The target is 2-dehydro-3-deoxyphosphogluconate aldolase from Coriobacteriales.

Target sequence: MKADSFPTVTVIARGLSFTQLRLIAEQMALTGIHSMEVSLVGERACEDICSLRAEFGNRLLIGAGTILSLEDAKRAIAAGASFLLSPVQFTEEIIDFAHKNGVLAIPSGLTPTEIHEQLVRGADIIKVFPAARMTPAYLKDIRAPLGNIPIMAVGGINAQNIKSYLDAGARHVGLGAGCFQSEDLESLNAKGIKHSLERLVQYERIDSVV

Starting minibinder sequence: SEEEERRREIKRLVVELLKLKYGDRISDEEAEERAEDVVNNLESPFQLEVYLPRLRREVAEEIRRRRRRRRGRRR

Here is the predicted structure of the unmutated complex.
Amino acid sequence: MKADSFPTVTVIARGLSFTQLRLIAEQMALTGIHSMEVSLVGERACEDICSLRAEFGNRLLIGAGTILSLEDAKRAIAAGASFLLSPVQFTEEIIDFAHKNGVLAIPSGLTPTEIHEQLVRGADIIKVFPAARMTPAYLKDIRAPLGNIPIMAVGGINAQNIKSYLDAGARHVGLGAGCFQSEDLESLNAKGIKHSLERLVQYERIDSVV
Amino acid sequence: SEEEERRREIKRLVVELLKLKYGDRISDEEAEERAEDVVNNLESPFQLEVYLPRLRREVAEEIRRRRRRRRGRRR
């Protein structure tokens, strides 16, 4: 898969039970939000990725987050992850391994130096975190000398501010579980989860206009 | 082969699970189609090995849930 076809919106599902992950994935497939990242933290992580891949792999992109080592990358890819996200930079070895397996590499970089280094190493998209602490103006400032680079803005982004980050030049955004109501997650309220996703779908890529 | 046997078992268990959960609300054709999608989404023997035990546990849990409902029903 190429970075140019990667969805605009990724749901970053951290700290949730598998039942909650499955409910979110089901509502994502029904609403048209196609990218979900599952944290690689915890003993269930590979089983969860594999299970979500099994049920939703033909409708959603299932990726792995919190990749901190080559061993993490190997585990995530073996479980069926289509992309790798991290709060930190990747080594060339991690990026090369991902690409060898047809998997996208999405490390973090906060400063121009970090972002530039990850691009030189071959990263497909650079995660800028925590985006809301830096504001949309920061993205514009980074892009001035670095140009039109593939940025995913993550951290404090919600339905109310997402447009400002896209307008500032982010090609992608990541939204954590905070984009849902806590009550809806706790009660497994499918209608509430769907409603939260519907507020985001207008920002998602439309491949077919008809 | 052992991989083919796992794929057949996964497909059978997915159909069984869907019928346990949805009963008449899912057609045989839809259940079979979804089971085929599941098998096709699992690209490697490792993914089959990881998925199959969870699927077996889920089926067993659903059978137990339905049995508890039957025992709790008023007469």

Every structure and every change in binding described here comes from computer prediction, with nothing measured in the lab.

## Step 1

Problem: The starting design is the first template. Its Lys21, in helix 1, lies near the target's like-charged Arg22, and its Val38, in helix 2, rests against target Ala54. What happens with aspartate in place of Lys21 and alanine in place of Val38?

Solution: The pair is predicted to be advantageous and becomes the template. Asp21 only grazes Arg22, Ala38 still meets Ala54, and binder Gln47 gains a hydrogen bond to the backbone of target Ala78. Relief of charge repulsion may help, though neither mutation is tested alone.

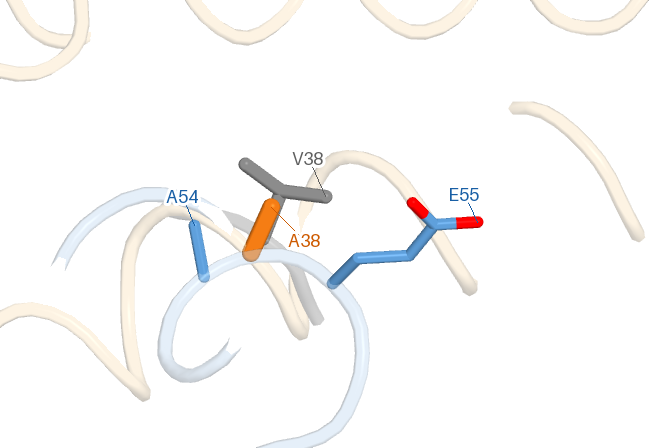
Alanine in place of Val38 near target Ala54 and Glu55, with the old side chain gray, the new one orange and target residues blue. Only one of the repeated predictions is pictured each time, with dashes for its possible hydrogen bonds; the text goes by what most predictions agree on, which may be fewer bonds.

## Step 2

Problem: Binder Asp37 hydrogen-bonds to and rests against target Asn58, while binder Glu58, in helix 3, brushes target Phe18. How does the design fare with tyrosine in place of Asp37 and tryptophan in place of Glu58?

Solution: Predicted affinity falls sharply, and no reliable binding arrangement emerges. Either large ring might crowd the interface.

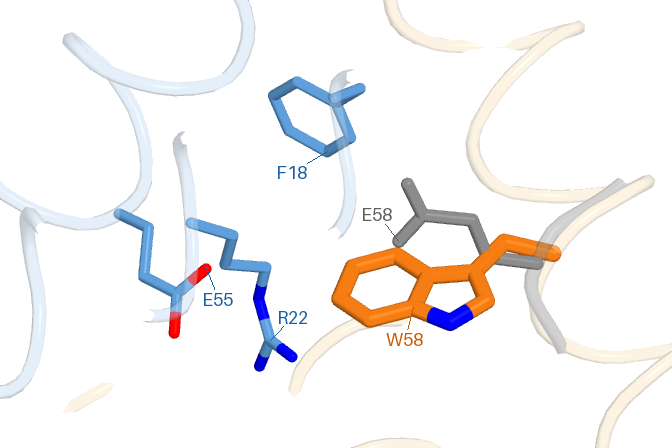
Tryptophan in place of Glu58, overlaid on the template's pose, with target Phe18, Arg22 and Glu55.

## Step 3

Problem: Leu42, in the binder loop between helices 2 and 3, sits against target Ala54. What is the effect of phenylalanine in place of Leu42?

Solution: The mutation is computed to be highly unfavorable, leaving the binder's placement uncertain. Both side chains are hydrophobic, so shape is the likely problem: a broad, rigid ring may not fit where leucine does.

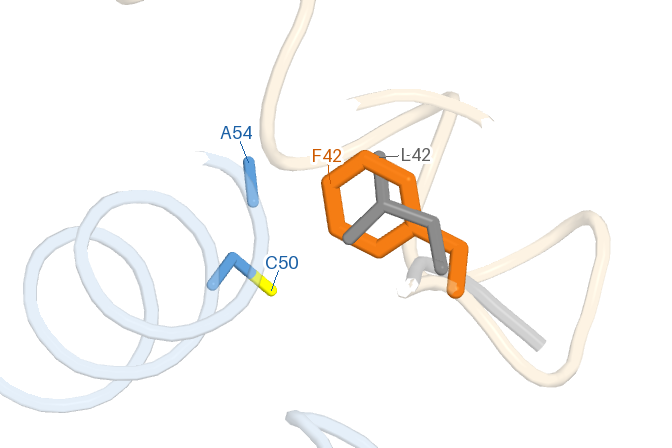
Phenylalanine in place of Leu42, with target Cys50 and Ala54.

## Step 4

Problem: Binder Asn41, in helix 2, nestles against target Arg53, Ala54, Gly57 and Asn58, hydrogen-bonding to the backbone at Arg53, Ala54 and Asn58 and to the Asn58 side chain. What follows from glutamine in place of Asn41?

Solution: The variant comes out far behind in the prediction. Gln41 hydrogen-bonds to Arg53 and still touches Ala54 and Gly57, but the backbone bonds and the contact with Asn58 disappear. An extra methylene probably carries the amide past its partners.

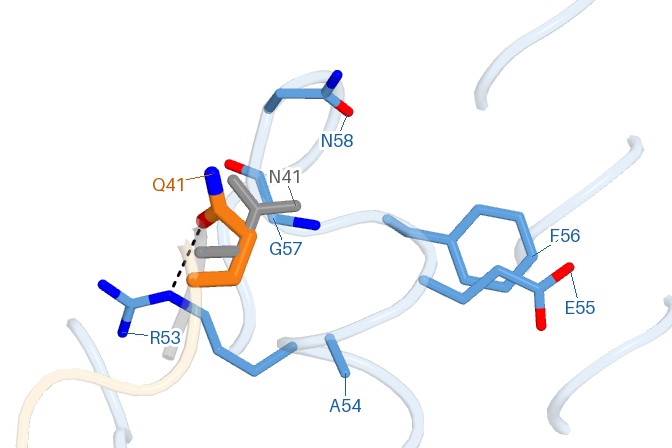
Glutamine in place of Asn41, with target residues Arg53 through Asn58.

## Step 5

Problem: The binder's loop residue Glu43 forms a salt bridge with target Arg53. Binder Arg54, in helix 3, lies against target Phe18 and pairs with Glu47 and Asp48, despite the nearby positive Arg44. What results from proline in place of Glu43 and methionine in place of Arg54?

Solution: Predicted affinity is much lower, with no dependable model of the complex. Neither new residue can form a salt bridge, and proline also restricts the loop, so the loss could have several causes.

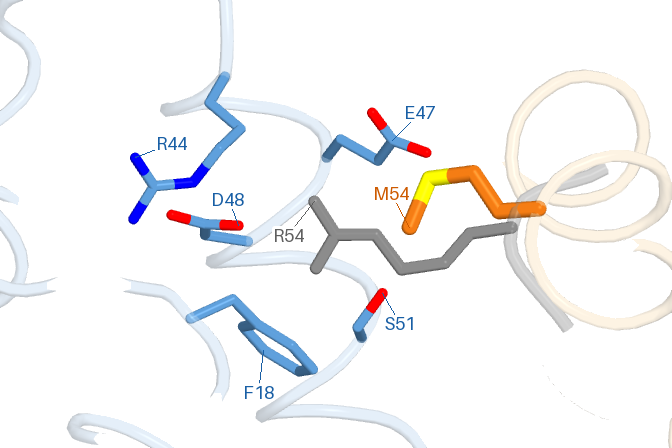
Methionine in place of Arg54, overlaid on the template's pose, with target Phe18, Arg44, Glu47 and Asp48.

## Step 6

Problem: Binder Arg6 and Leu48 make no lasting target contact, and Glu58 just reaches target Phe18. What happens with lysine in place of Arg6, valine in place of Leu48 and histidine in place of Glu58?

Solution: Predicted affinity rises, and all three mutations enter the template. His58 leans on target Arg22, as binder Leu17 now does, and binder Arg34 gains a salt bridge with target Glu26, although Asn41 loses some contacts. Lys6 and Val48 make no lasting contact, so histidine is a plausible but unproven contributor.

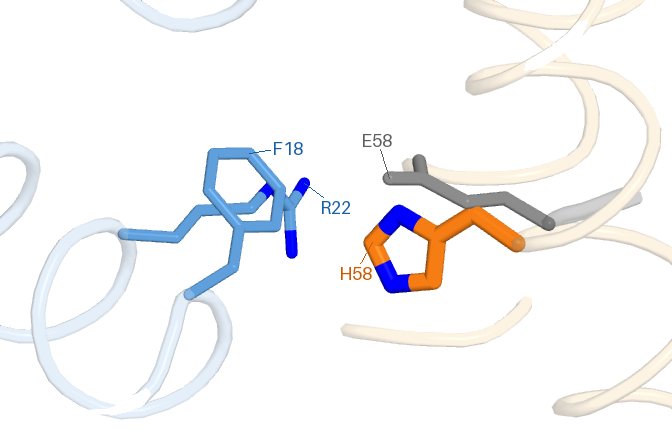
Histidine in place of Glu58, with target Phe18 and Arg22.

## Step 7

Problem: Binder Tyr22, in helix 1, hydrogen-bonds to target Glu26, and binder Phe46, in helix 3, covers target Ala78. How does the design respond to arginine in place of Tyr22 and valine in place of Phe46?

Solution: The combination is predicted to be severely damaging. Arg22 of the binder forms a salt bridge with Glu26, but Val46 loses steady contact with the target. The bridge may not repay the lost aromatic packing, though either mutation could be responsible.

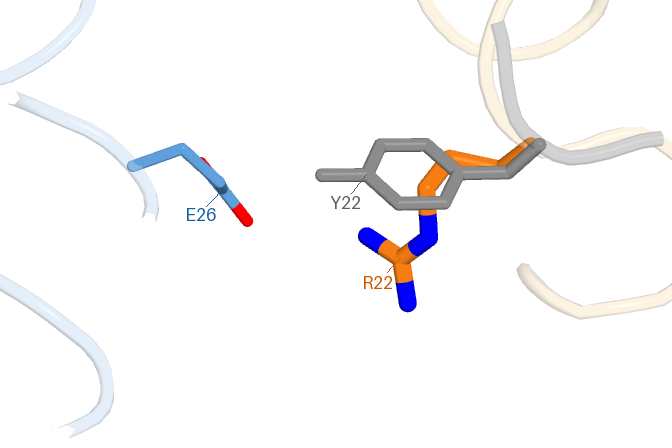
Arginine in place of Tyr22, with target Glu26.

## Step 8

Problem: Binder Leu17, in helix 1, rests on target Arg22. What is the effect of histidine in place of Leu17?

Solution: This variant comes out behind in the prediction. His17 keeps the contact and adds a hydrogen bond to Arg22, while binder His58 loses touch with that arginine. An exposed hydrogen bond competes with water and may be worth less than the packing it disturbs.

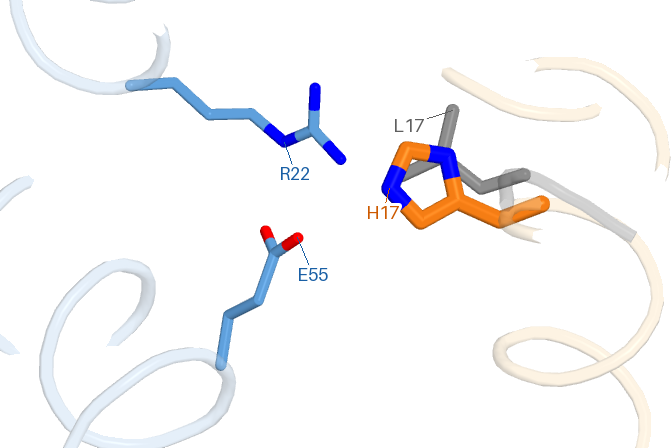
Histidine in place of Leu17, with target Arg22 and Glu55.

## Step 9

Problem: Binder Leu42 still lies against target Ala54. What happens with alanine in place of Leu42?

Solution: Predicted affinity is lower. Ala42 hardly reaches Ala54, although binder His58 gains contact with target Phe18. Together with the phenylalanine result, this suggests that the site needs a medium-sized hydrophobic side chain.

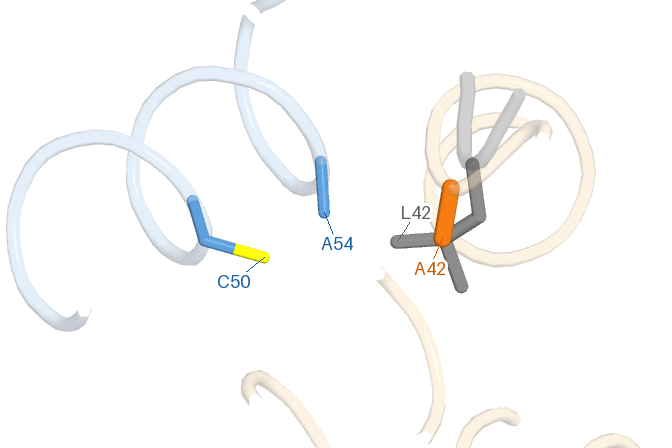
Alanine in place of Leu42, with target Cys50 and Ala54.

## Step 10

Problem: Binder Ala60, in helix 3, has no persistent contact with the target. What follows from proline in place of Ala60?

Solution: The mutation is computed to be favorable and joins the template. Pro60 makes no steady contact either, but binder His58 moves from target Arg22 to Phe18 and Thr19, and binder Glu62 hydrogen-bonds to Thr19. A salt bridge between binder Arg34 and target Glu55 is lost. Proline tends to bend helices, so it may act by repositioning its neighbors.

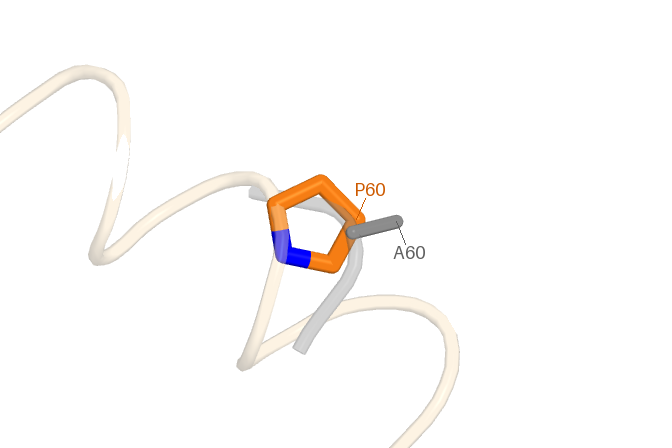
Proline in place of Ala60, with no target residue close enough to draw.

## Step 11

Problem: Binder Asp21 now pairs with target Arg22, near the like-charged Glu55. Binder Asp37 touches target Asn58, and binder Asn41 hydrogen-bonds to Asn58 and the Ala54 backbone. What results from tyrosine in place of Asp21, glutamine in place of Asp37 and leucine in place of Asn41?

Solution: Predicted affinity falls steeply, and the binder finds no convincing position. Tyrosine cannot keep the salt bridge, nor leucine the side-chain hydrogen bonds, but their separate effects are unknown.

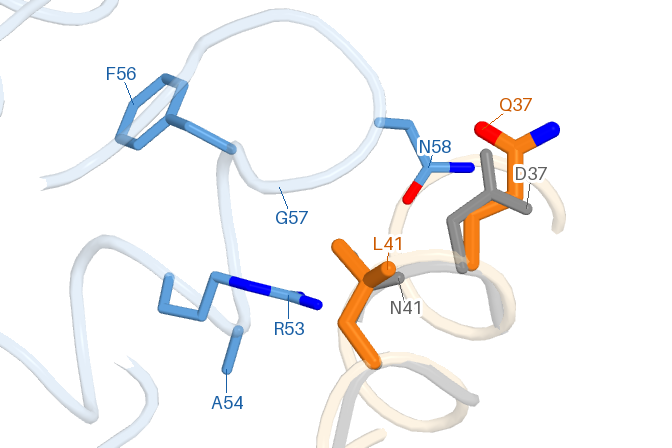
Leucine in place of Asn41 and glutamine in place of Asp37, overlaid on the template's pose, with target Arg53, Ala54, Gly57 and Asn58.

## Step 12

Problem: Besides its hydrogen bonds, binder Asn41 presses against target Ala54. How does the design fare with phenylalanine in place of Asn41?

Solution: It comes out far behind in the prediction, without a trustworthy arrangement. As glutamine also fares poorly, the site seems to need both asparagine's short reach and its polar amide.

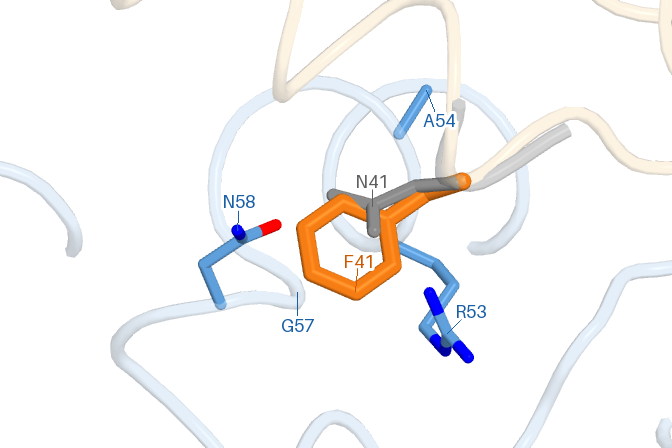
Phenylalanine in place of Asn41, overlaid on the template's pose, with target Arg53, Ala54, Gly57 and Asn58.

## Step 13

Problem: Binder Arg34, in helix 2, forms a salt bridge with target Glu26 while lying near the positive target Arg59. What happens with tryptophan in place of Arg34?

Solution: The mutation is predicted to be very damaging, and the docking becomes uncertain. Losing the bridge and adding a bulky ring probably outweigh any relief from repulsion.

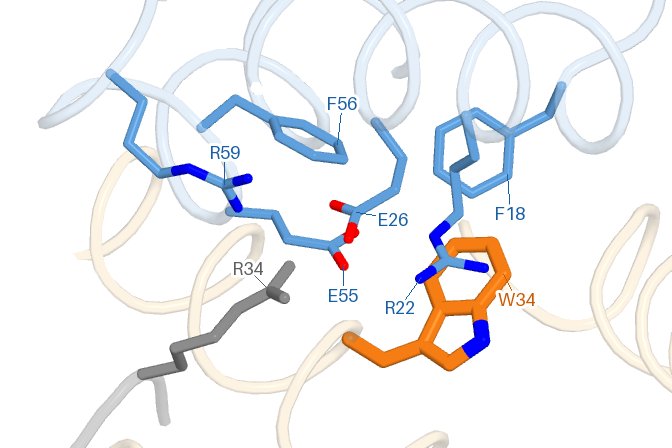
Tryptophan in place of Arg34, overlaid on the template's pose, with target Arg22, Glu26, Glu55 and Arg59.

## Step 14

Problem: Binder Leu17 contacts target Arg22, binder Asn41 bonds to target Ala54 and Asn58, and binder Arg54 pairs with target Glu47 and Asp48. What is the effect of isoleucine in place of Leu17, isoleucine in place of Asn41 and histidine in place of Arg54?

Solution: The set is computed to be strongly unfavorable and yields no reliable complex. Isoleucine lacks the amide at position 41, and histidine is shorter than arginine and mostly neutral. Either could explain the result, which says little about Ile17.

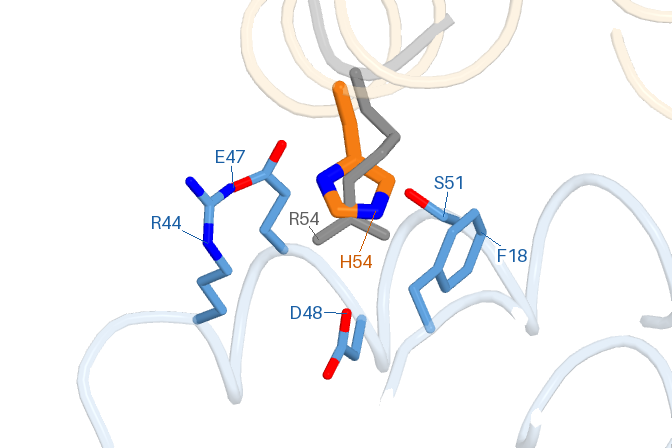
Histidine in place of Arg54, overlaid on the template's pose, with target Phe18, Arg44, Glu47 and Asp48.

## Step 15

Problem: Binder Arg54 lies along target Phe18 and Glu47, with salt bridges to Glu47 and Asp48. What follows from isoleucine in place of Arg54 alone?

Solution: Predicted affinity is far lower, and the binder's position is unresolved. This isolates position 54 and suggests that the acidic patch needs a long, positive side chain, even with target Arg44 nearby.

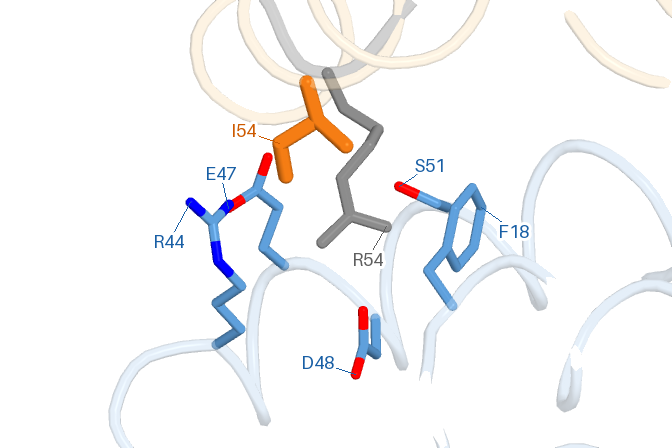
Isoleucine in place of Arg54, overlaid on the template's pose, with target Phe18, Arg44, Glu47 and Asp48.

## Step 16

Problem: Binder Asp37 touches target Asn58, binder Glu43 pairs with target Arg53, and binder Arg54 pairs with target Glu47 and Asp48. What results from glutamate in place of Asp37, tyrosine in place of Glu43 and tyrosine in place of Arg54?

Solution: Predicted affinity falls a long way, with no credible binding arrangement. Losing Arg54 could be enough, judging from isoleucine, so the other mutations cannot be assessed.

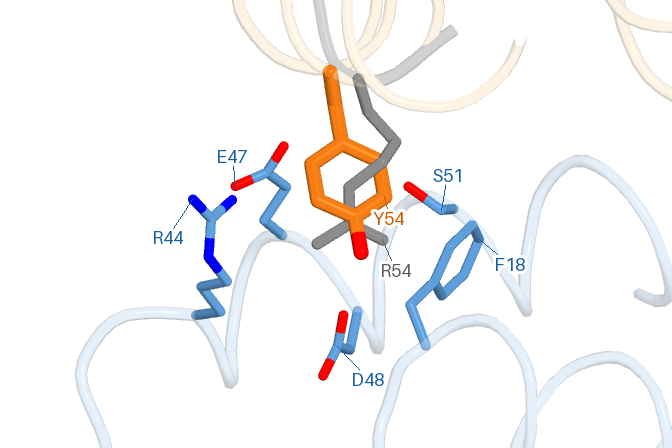
Tyrosine in place of Arg54, overlaid on the template's pose, with target Phe18, Arg44, Glu47 and Asp48.

## Step 17

Problem: Binder Tyr51, in helix 3, spans target Ser51 and Ala54. What happens with leucine in place of Tyr51?

Solution: The mutation is computed to be unfavorable. Leu51 touches Ser51 but misses Ala54, which binder Ala38 now contacts, and binder Arg34 regains its bridge to target Glu55. These gains apparently do not replace the ring's broader coverage.

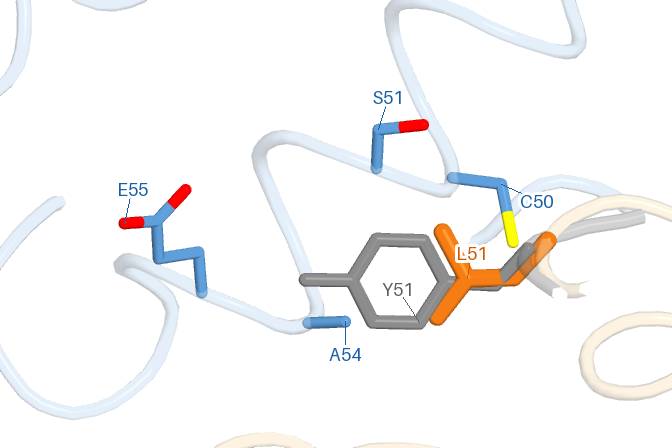
Leucine in place of Tyr51, with target Cys50, Ser51, Ala54 and Glu55.

## Step 18

Problem: Binder Asp37 rests against target Asn58. How does the design respond to leucine in place of Asp37?

Solution: It comes out behind in the prediction. Leu37 also rests against Asn58, so the contacts do not explain the difference. A polar residue may simply suit this neighbor better.

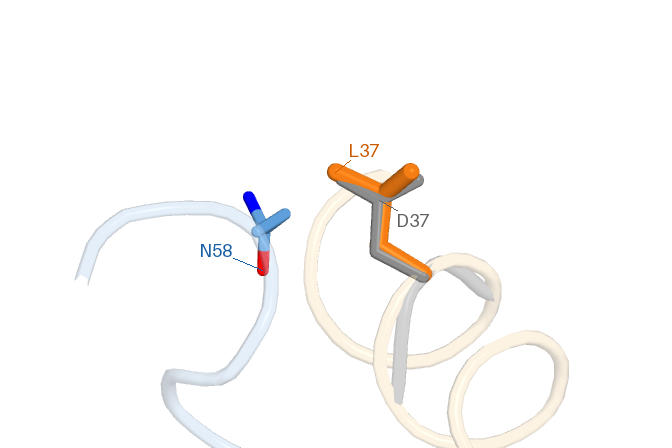
Leucine in place of Asp37, with target Asn58.

## The resulting design

The best design is the template from step 10, carrying Lys6, Asp21, Ala38, Val48, His58 and Pro60. It comes out far ahead of the start in the prediction, with a confidently modelled interface.

Final sequence: SEEEEKRREIKRLVVELLKLDYGDRISDEEAEERAEDAVNNLESPFQVEVYLPRLRRHVPEEIRRRRRRRRGRRR

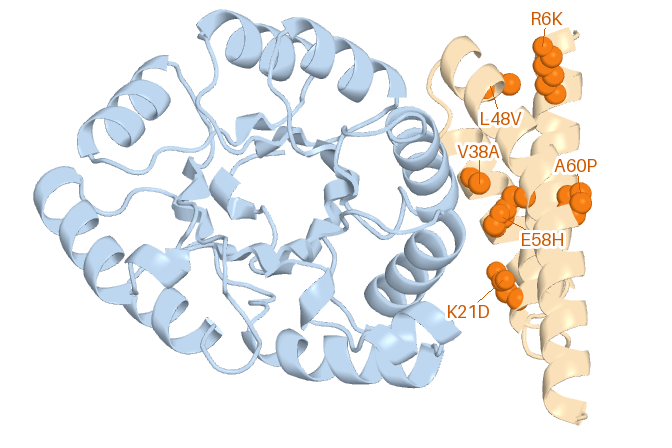
The final complex, with the target pale blue, the binder pale orange and side chains that differ from the start as orange spheres.

## What the target wants

The predictions most clearly favor keeping three polar binder residues: Asn41, a short amide bonding to target Asn58 and the Ala54 backbone; Arg54, reaching target Glu47 and Asp48; and Arg34, pairing with target Glu26. They also favor fitted packing, with binder Leu42 on target Ala54, Tyr51 across target Ser51 and Ala54, and Leu17 on target Arg22. At binder position 37, aspartate is preferred to leucine.

Evidence from combined mutations more tentatively supports binder Asp21 opposite target Arg22, Glu43 opposite Arg53, Tyr22 beside Glu26, Phe46 on Ala78, and His58 by Phe18 and Thr19. Pro60 is favored, probably for its effect on the shape of helix 3.

The predictions argue against lengthening Asn41 or making it hydrophobic, trading either key arginine for an uncharged residue, enlarging or shrinking Leu42, and giving up good packing for an added polar contact.